# Side-chain changes in a nanobody designed against chloramphenicol acetyltransferase

A phenylalanine on a β-strand marks the site considered here on chloramphenicol acetyltransferase from Hyphomicrobiales. Glycine-rich loops, several charged side chains and a helix make up much of the surrounding surface. The binder is a 115-residue nanobody, numbered sequentially rather than by an antibody scheme. All structures and changes in binding come from a model's assessment of predicted interfaces, and none is measured.

Target sequence: MTRSTRLNADYLSDAELAALEWGALGSNVRIHATCVINNSDRIFIGDNVRIDPYCVISVGSRLTIGSFVHIATGVSILGAGEVTVSNFAGISQGTRLISSTDDFSGRAMTGPLVPDDLKAVIHGPIVIGEHAVIGANTIVLPGTKVNDGATVGALSLVNRDLEPWTVNAGIPARRVRDRDREPERLAQDLRLRLRPSDSREG

Starting binder: QVQLQESGGGLVQPGGSLRLSCAASGSIGRIIFIGWYRQPPGKQREWVATINKNGKLSYADSVKGRFAISRDNAKNTVYLQMNDLKPEDTAVYYCNAFEGFRESWGQGTQVTVSS

This is the structural model for those sequences.
Amino acid sequence: MTRSTRLNADYLSDAELAALEWGALGSNVRIHATCVINNSDRIFIGDNVRIDPYCVISVGSRLTIGSFVHIATGVSILGAGEVTVSNFAGISQGTRLISSTDDFSGRAMTGPLVPDDLKAVIHGPIVIGEHAVIGANTIVLPGTKVNDGATVGALSLVNRDLEPWTVNAGIPARRVRDRDREPERLAQDLRLRLRPSDSREG
Amino acid sequence: QVQLQESGGGLVQPGGSLRLSCAASGSIGRIIFIGWYRQPPGKQREWVATINKNGKLSYADSVKGRFAISRDNAKNTVYLQMNDLKPEDTAVYYCNAFEGFRESWGQGTQVTVSS
């Protein structure tokens, strides 16, 4: 194993990315060399994705990352639940998407070295919708859907579904106001820019 | 956009086999990955198997060794061969395709495994 450079480290090259066994890997995917990624064969990535330094991605089930997604520095995606980060979503620095939790009530033991029959681990899916933006250092808990267009302020706890095209914040996160839907219209403009002209092969 | 049509569901006894089909129309060559999800009664939809654009196959742990995904490019069809079926495989099975900006889902086909 080659140790990463602590200074002037860069994103993995196309060859380095291709050497890993991904579930799927689209075009123009940038993953920083300082990231820790387990179970890449369960990770499915679309086009135009950047995963910044020091992210930890260790999933026991499927992770799907759509297209035009930015996962900022220090983000963690952990647990055995399915996680989806949809097209045009943004996950800000230090945020944790946690799809599994131990029982904290005292009814069972905890921790990965304890046999499963002595634990009561809860797994739940996480969905980050299209155009959703999760603010820095936010925690998203198992079984939570941040619907399309919803935003979450920094230092929030998301322990329930958030309604589409709303602005949310707090511990736990609550709806603050409606969000303008202009990003959705602008994304349509982007899709038009990416279509081939009529004079090109179809 | 890709349109997806599932078929092949039905009632089967434990230990039996079924083959599901997902006929795709539209821009098949633009698909980054395509595969199957299932929704058991009263539970959330869960991933089953995926084939990516390069032909790499991926499976959920619960179906490894029993299910096989394949693709027939001439027919634009993806198959899920399900062997050694168990009652916990009972679910509505959905075909799913991802083509860059778009995710497409079929309407689903019911698979029931009961004695």
């Amino acid at each position: 194993m080659t140790r990463s450079t602590r200074l002037n480290a860069d994103y993995l090259s196309d060859a380095e990315l291709a050497a890993l066994e991904w579930g799927a890997l689209g075009s123009n995917v940038r993953i920083h060399a300082t990231c820790v990624i387990n179970n890449s064969d369960r990770i499915f990535i679309g086009d135009n994705v950047r995963i910044d330094p020091y992210c930890v991605i260790s999933v026991g089930s499927r992770l799907t990352i759509g297209s035009f997604v930015h996962i900022a520095t220090g983000v963690s995606i952990l647990g055995a639940g399915e996680v989806t980060v949809s097209n045009f979503a943004g996950i800000s620095q230090g945020t944790r998407l946690i799809s599994s939790t131990d029982d904290f009530s005292g009814r069972a033991m905890t921790g990965p070295l304890v046999p499963d029959d002595l634990k009561a681990v809860i797994h739940g899916p996480i969905v980050i919708g299209e155009h959703a933006v999760i603010g820095a250092n936010t925690i998203v808990l198992p079984g939570t859907k941040v619907n399309d267009g919803a935003t979450v302020g920094a230092l929030s706890l998301v322990n329930r579904d958030l309604e589409p095209w709303t602005v949310n914040a707090g511990i736990p996160a609550r709806r603050v106001r409606d969000r303008d839907r202009e990003p959705e219209r602008l994304a349509q403009d982007l899709r038009l820019r990416l279509r081939p002209s009529d004079s090109r092969e179809g | 956009q890709v349109q997806l049509q599932e078929s092949g569901g039905g009632l089967v006894q434990p230990g039996g086999s079924l083959r599901l089909s997902c006929a795709a129309s539209g821009s098949i060559g633009r698909i980054i990955f395509i595969g199957w999800y299932r929704q058991p009664p009263g539970k959330q939809r869960e991933w089953v198997a995926t084939i990516n654009k390069n032909g790499k196959l991926s499976y959920a742990d619960s179906v490894k060794g029993r299910f096989a995904i394949s693709r027939d490019n001439a027919k634009n069809t993806v198959y899920l061969q399900m062997n050694d079926l168990k009652p916990e495989d009972t679910a509505v099975y959905y075909c799913n395709a991802f083509e860059g900006f778009r995710e497409s889902w079929g309407q689903g086909t019911q698979v029931t495994v009961s004695s």

Initially, binder Phe33, Trp47, Thr50 and Ser58 gather around target Phe44, while CDR3 reaches target Ser67, Asn87 and the helix bearing Arg191. Each trial alters the incumbent, the best design so far, and is compared with it.

## G100L

With G100L in place, predicted binding is far weaker than for the incumbent. Gly100, in the binder's CDR3, makes a backbone hydrogen bond to target Ser67, whereas the leucine variant has no reliable pose. This close approach may leave no room for a side chain, or may require glycine's backbone flexibility.

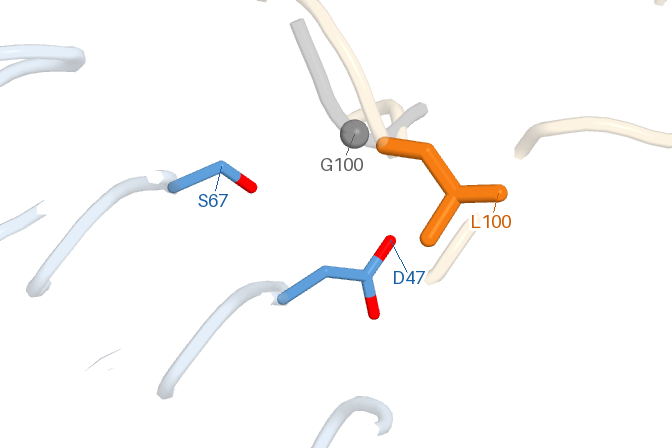
G100L, overlaid on the earlier design's pose near target Asp47 and Ser67, with the old side chain gray, the new one orange and target residues blue. Dashes in these pictures mark polar contacts in a single prediction; the text goes by what most predictions agree on, which may be fewer bonds.

## F33I/T50H

The F33I/T50H variant is predicted to bind much more loosely. In the incumbent, Phe33 of CDR1 rests against target Ala24 and Phe44, and Thr50 of CDR2 touches Phe44 while hydrogen-bonding to target Arg62. The model cannot place the variant with confidence. Both changes alter the surface facing Phe44, and their effects cannot be separated.

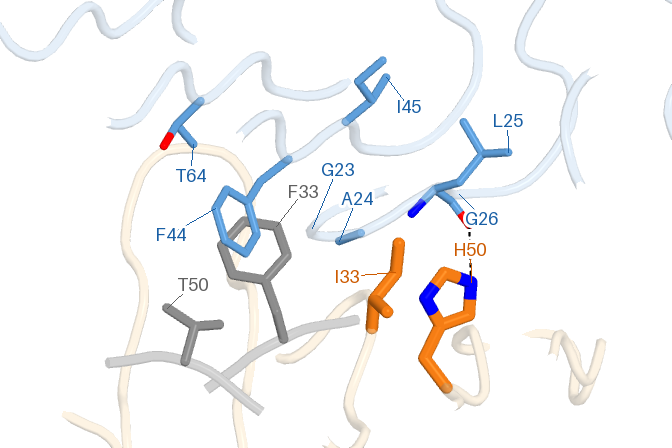
F33I/T50H beside target Ala24, Phe44 and Thr64.

## F98Y

F98Y appears in the model to bind far less strongly than the incumbent. The binder's CDR3 Phe98 lies against target Gly66 and Asn87, but with tyrosine no dependable pose emerges. Only a hydroxyl is added, suggesting that the ring's tip has little space or no suitable polar partner. The starting design remains the incumbent.

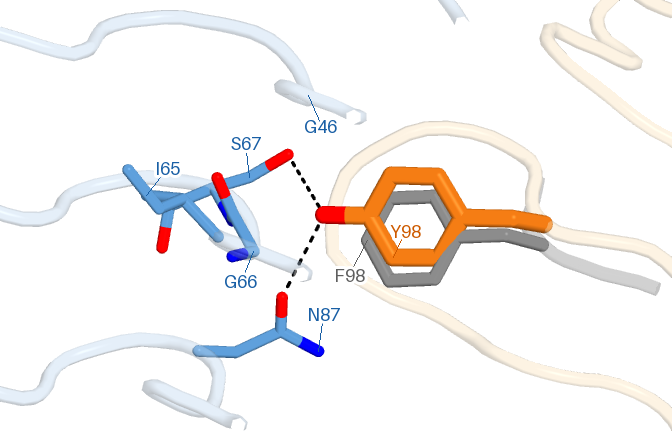
F98Y near target Gly66, Ser67 and Asn87.

## F33W

The predicted effect of F33W on target engagement is a large improvement. Binder Trp33 keeps the phenylalanine's contacts with target Ala24 and Phe44 and extends to Ile45 and Thr64. The broader indole ring probably covers strand surface that the smaller ring leaves open. Binder Lys64 also ceases to sit near the like-charged target Arg42 in this model. F33W is carried forward.

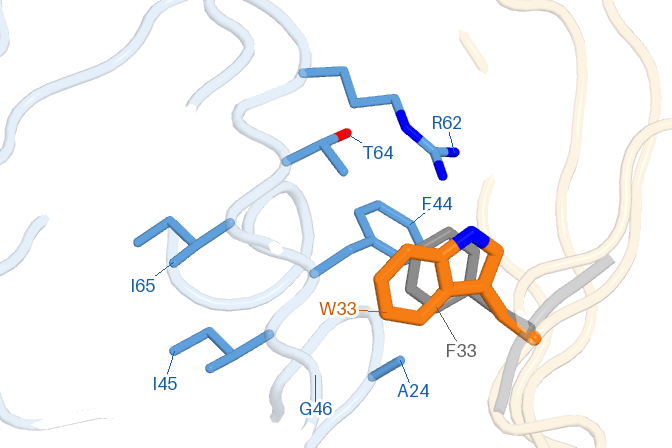
F33W among target Ala24, Phe44, Ile45 and Thr64.

## F101I/R102V

With F101I/R102V in place, computed binding is stronger than for the incumbent. Binder Ile101 retains the phenylalanine's packing against target Phe68, Arg191 and Leu194 and its backbone hydrogen bond to Asn87, and adds packing with Asn87 and Phe88. Binder Arg102 sits near the positive Arg191, which the neutral valine only grazes. Closer fit and relief of repulsion are both plausible, though neither is isolated. Both changes join the incumbent.

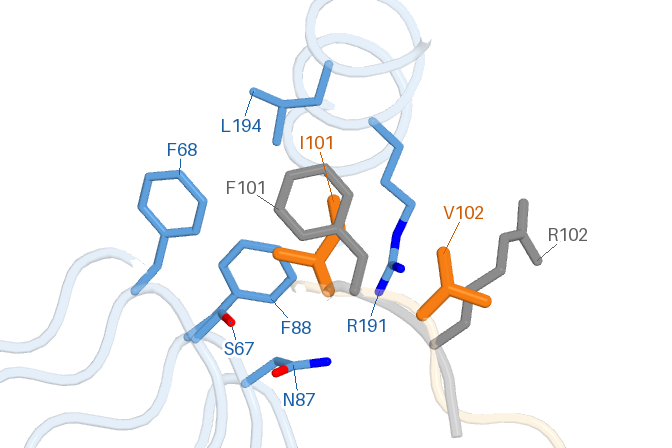
F101I/R102V near target Phe68, Asn87, Phe88, Arg191 and Leu194.

## I32F/G100L

Once I32F/G100L is introduced, the binder is expected to hold the target far more loosely. Its CDR1 Ile32 contacts target Gly26 and Gly46, and its Gly100 bonds to target Ser67; the variant's placement is uncertain. Because G100L alone already causes a large predicted loss, this trial says little about Phe32.

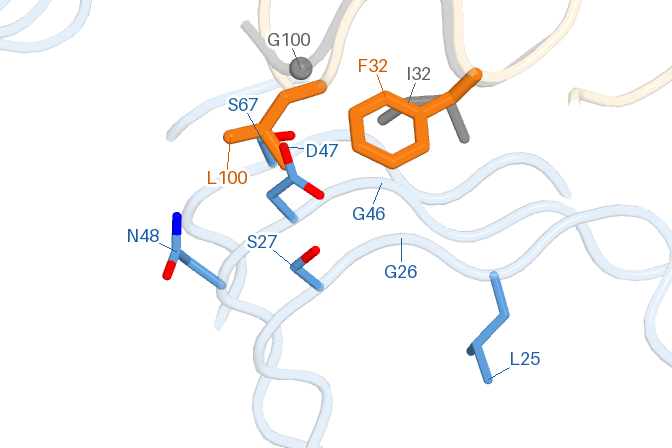
I32F/G100L, overlaid on the earlier design's pose near target Gly26, Gly46 and Ser67.

## W33T

The W33T variant seems, by prediction, to bind much less strongly than the incumbent. Binder Trp33 spans target Ala24, Phe44, Ile45, Gly46 and Thr64, while threonine yields no trustworthy pose. A short, branched, polar side chain presumably cannot replace that broad contact.

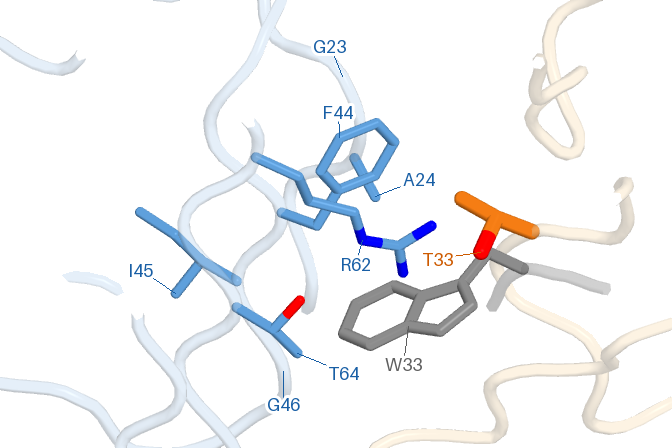
W33T facing target Ala24, Phe44, Ile45 and Thr64.

## W33E/T50Y

Under W33E/T50Y, modelled engagement is greatly reduced. The pair replaces the binder's indole on target Phe44 and its threonine bonded to target Arg62, and the resulting complex is not reliably modelled. Glutamate may be costly to bury here and tyrosine may crowd the site, but either could be responsible.

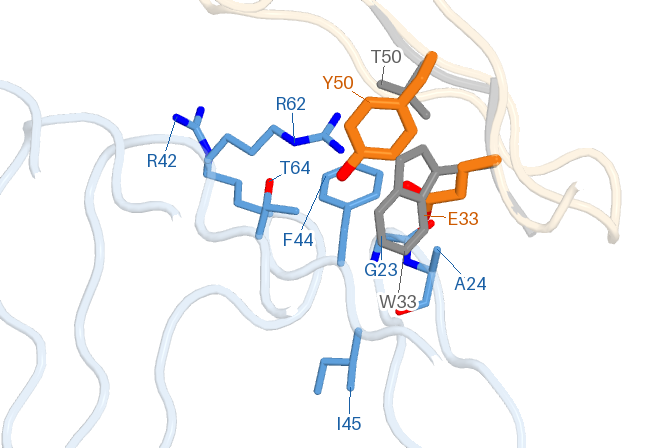
W33E/T50Y, overlaid on the earlier design's pose near target Phe44, Arg62 and Thr64.

## W33F

With W33F in place, predicted binding is weaker than for the incumbent. Binder Phe33 still meets target Ala24 and Phe44 but gives up Ile45, Gly46 and Thr64. This reversion supports the inference that tryptophan's advantage lies in its reach.

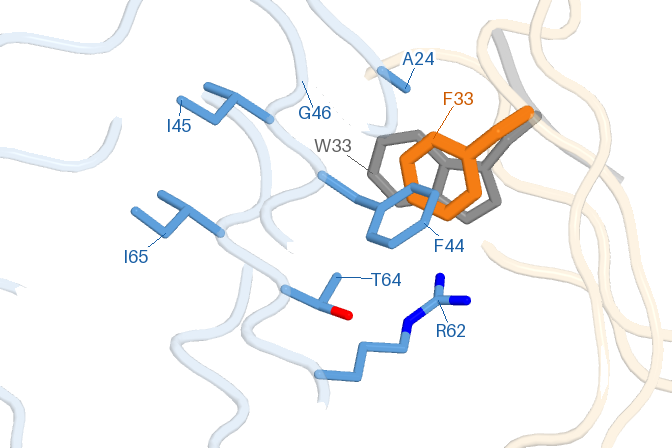
W33F beside target Ala24, Phe44, Ile45 and Thr64.

## W33A

Once W33A is introduced, the binder is predicted to bind more loosely. Of the tryptophan's target partners, Ala33 keeps only Phe44. Nearby contacts rearrange: binder Ile32 moves from target Gly26 and Gly46 to Ala24, binder Asn52 trades Ala24 for a hydrogen bond to the target's Trp22 backbone, and binder Tyr37 packs against target Arg62. These adjustments may partly compensate. Alanine loses less than threonine, so size alone does not explain this position.

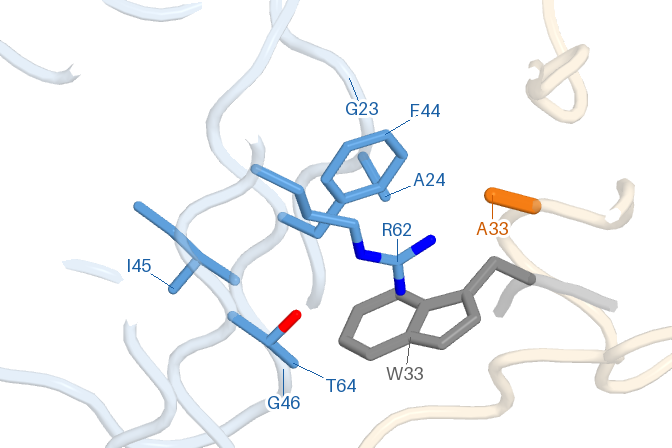
W33A near target Ala24, Phe44 and Gly46.

## W33M/T50M

The W33M/T50M variant appears to bind far less strongly in the model. No convincing pose replaces the packing of binder Trp33 and Thr50 around target Phe44. Methionine offers neither a flat ring nor a hydroxyl for target Arg62, and either deficit could matter. The incumbent still carries F33W/F101I/R102V.

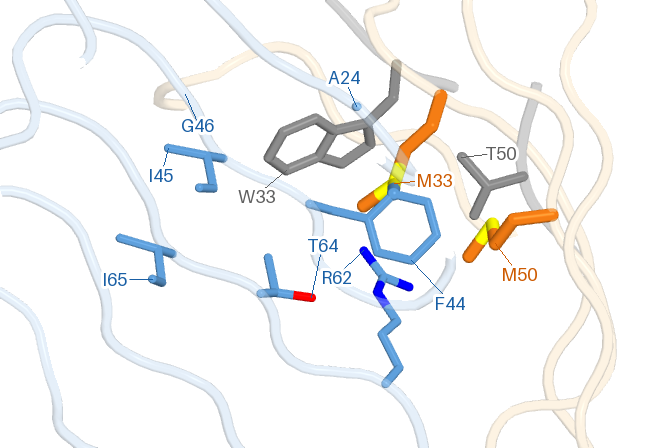
W33M/T50M around target Phe44, Arg62 and Thr64.

## I32L/K53I

The computed effect of I32L/K53I is improved engagement. Binder Leu32 keeps the contact with target Gly46 but leaves Gly26. In CDR2, Lys53 only brushes target Leu25 and Gly26, and Ile53 makes no consistent contact.

The gains lie elsewhere: binder Arg30 forms a hydrogen bond to target Ser27 and a salt bridge with Asp47, and framework Gln44 regains a starting contact with target Pro125. A small shift of CDR1 could explain the Arg30 contacts, but neither change can be credited alone. Both are carried forward.

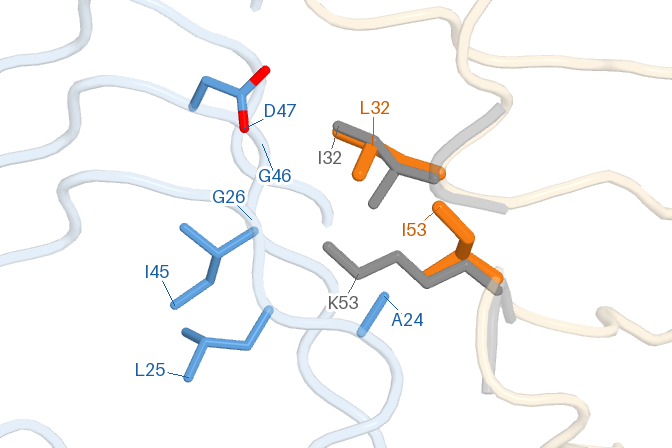
I32L/K53I near target Leu25, Gly26, Gly46 and Asp47.

## K56T

With K56T in place, binding is expected to be weaker than for the incumbent. The binder's CDR2 Lys56 forms a salt bridge with target Glu21 and lies against Trp22, whereas threonine scarcely reaches Trp22 and loses the bridge. Lysine's charge and length probably both suit this loop.

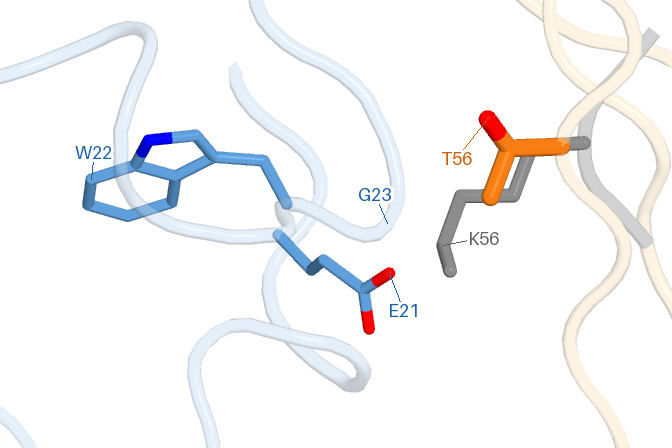
K56T beside target Glu21 and Trp22.

## F98L

Once F98L is introduced, the binder is predicted to bind far more loosely. Phe98's packing against target Gly66 and Asn87 gives way to glancing contacts with Gly46, Ser67 and Asn87. Binder Arg30 also loses target Ser27 and Asp47. Together with F98Y, this suggests that the position needs a flat, unsubstituted ring and that hydrophobicity is not enough.

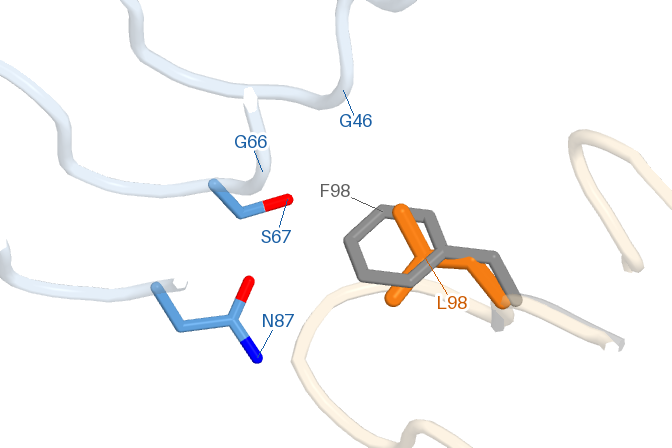
F98L near target Gly46, Gly66, Ser67 and Asn87.

## W33F/T50L

The W33F/T50L variant seems, in the computation, to bind much less strongly than the incumbent. It shrinks the binder's ring at target Phe44 and removes the hydroxyl that bonds to target Arg62, leaving the pose unresolved. W33F alone gives a milder loss on an earlier incumbent, which points to an added cost from T50L, although the backgrounds differ.

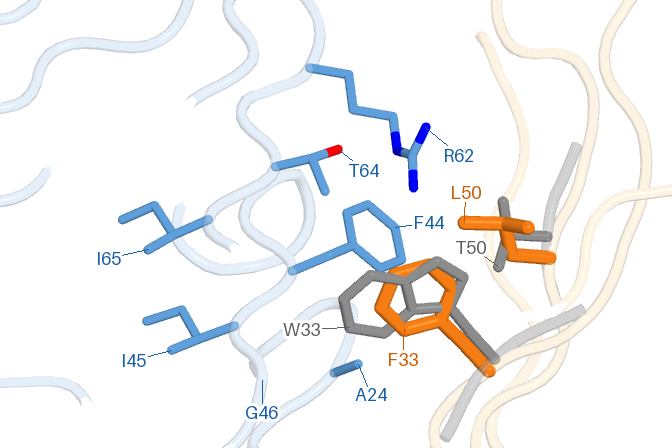
W33F/T50L around target Phe44, Arg62 and Thr64.

## The resulting design

The best design carries I32L/F33W/K53I/F101I/R102V. Its interface is modelled with confidence, and it is predicted to bind far more strongly than the starting nanobody.

Final binder: QVQLQESGGGLVQPGGSLRLSCAASGSIGRILWIGWYRQPPGKQREWVATININGKLSYADSVKGRFAISRDNAKNTVYLQMNDLKPEDTAVYYCNAFEGIVESWGQGTQVTVSS

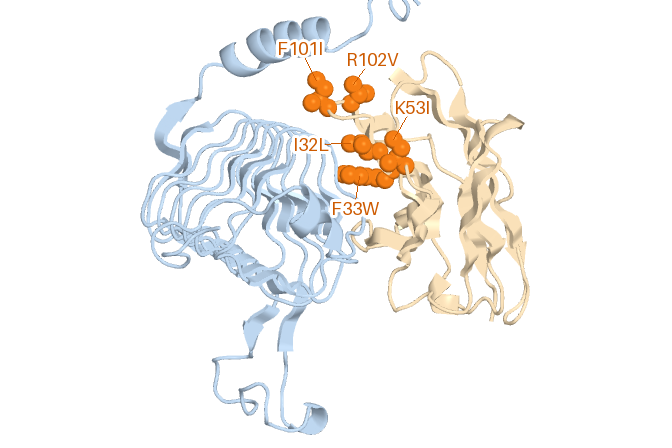
The whole final complex, with the target pale blue, the binder pale orange and side chains that differ from the start as orange spheres.

## What the target favors

The predictions favor a broad aromatic side chain at binder position 33, with tryptophan covering target Phe44 and its neighbors better than any alternative tried. Binder Trp47, Thr50 and Ser58 complete that patch. The small, hydrogen-bonding Thr50 appears worth keeping: every variant replacing it fares far worse, although each also changes position 33.

In CDR3, the predictions favor phenylalanine at 98 against target Gly66 and Asn87, and glycine at 100 beside target Ser67. Isoleucine at 101 and neutral valine at 102 are favored as a pair near target Arg191. At the edges, binder Lys56 supplies a long, positive side chain for target Glu21, and the Leu32/Ile53 pair accompanies a salt bridge from binder Arg30 to target Asp47.

The changes to avoid, on these predictions, are a smaller residue at 33, tyrosine or leucine at 98, added bulk at 100, a short neutral residue at 56 and, more tentatively, a larger residue at 50 or a positive charge at 102.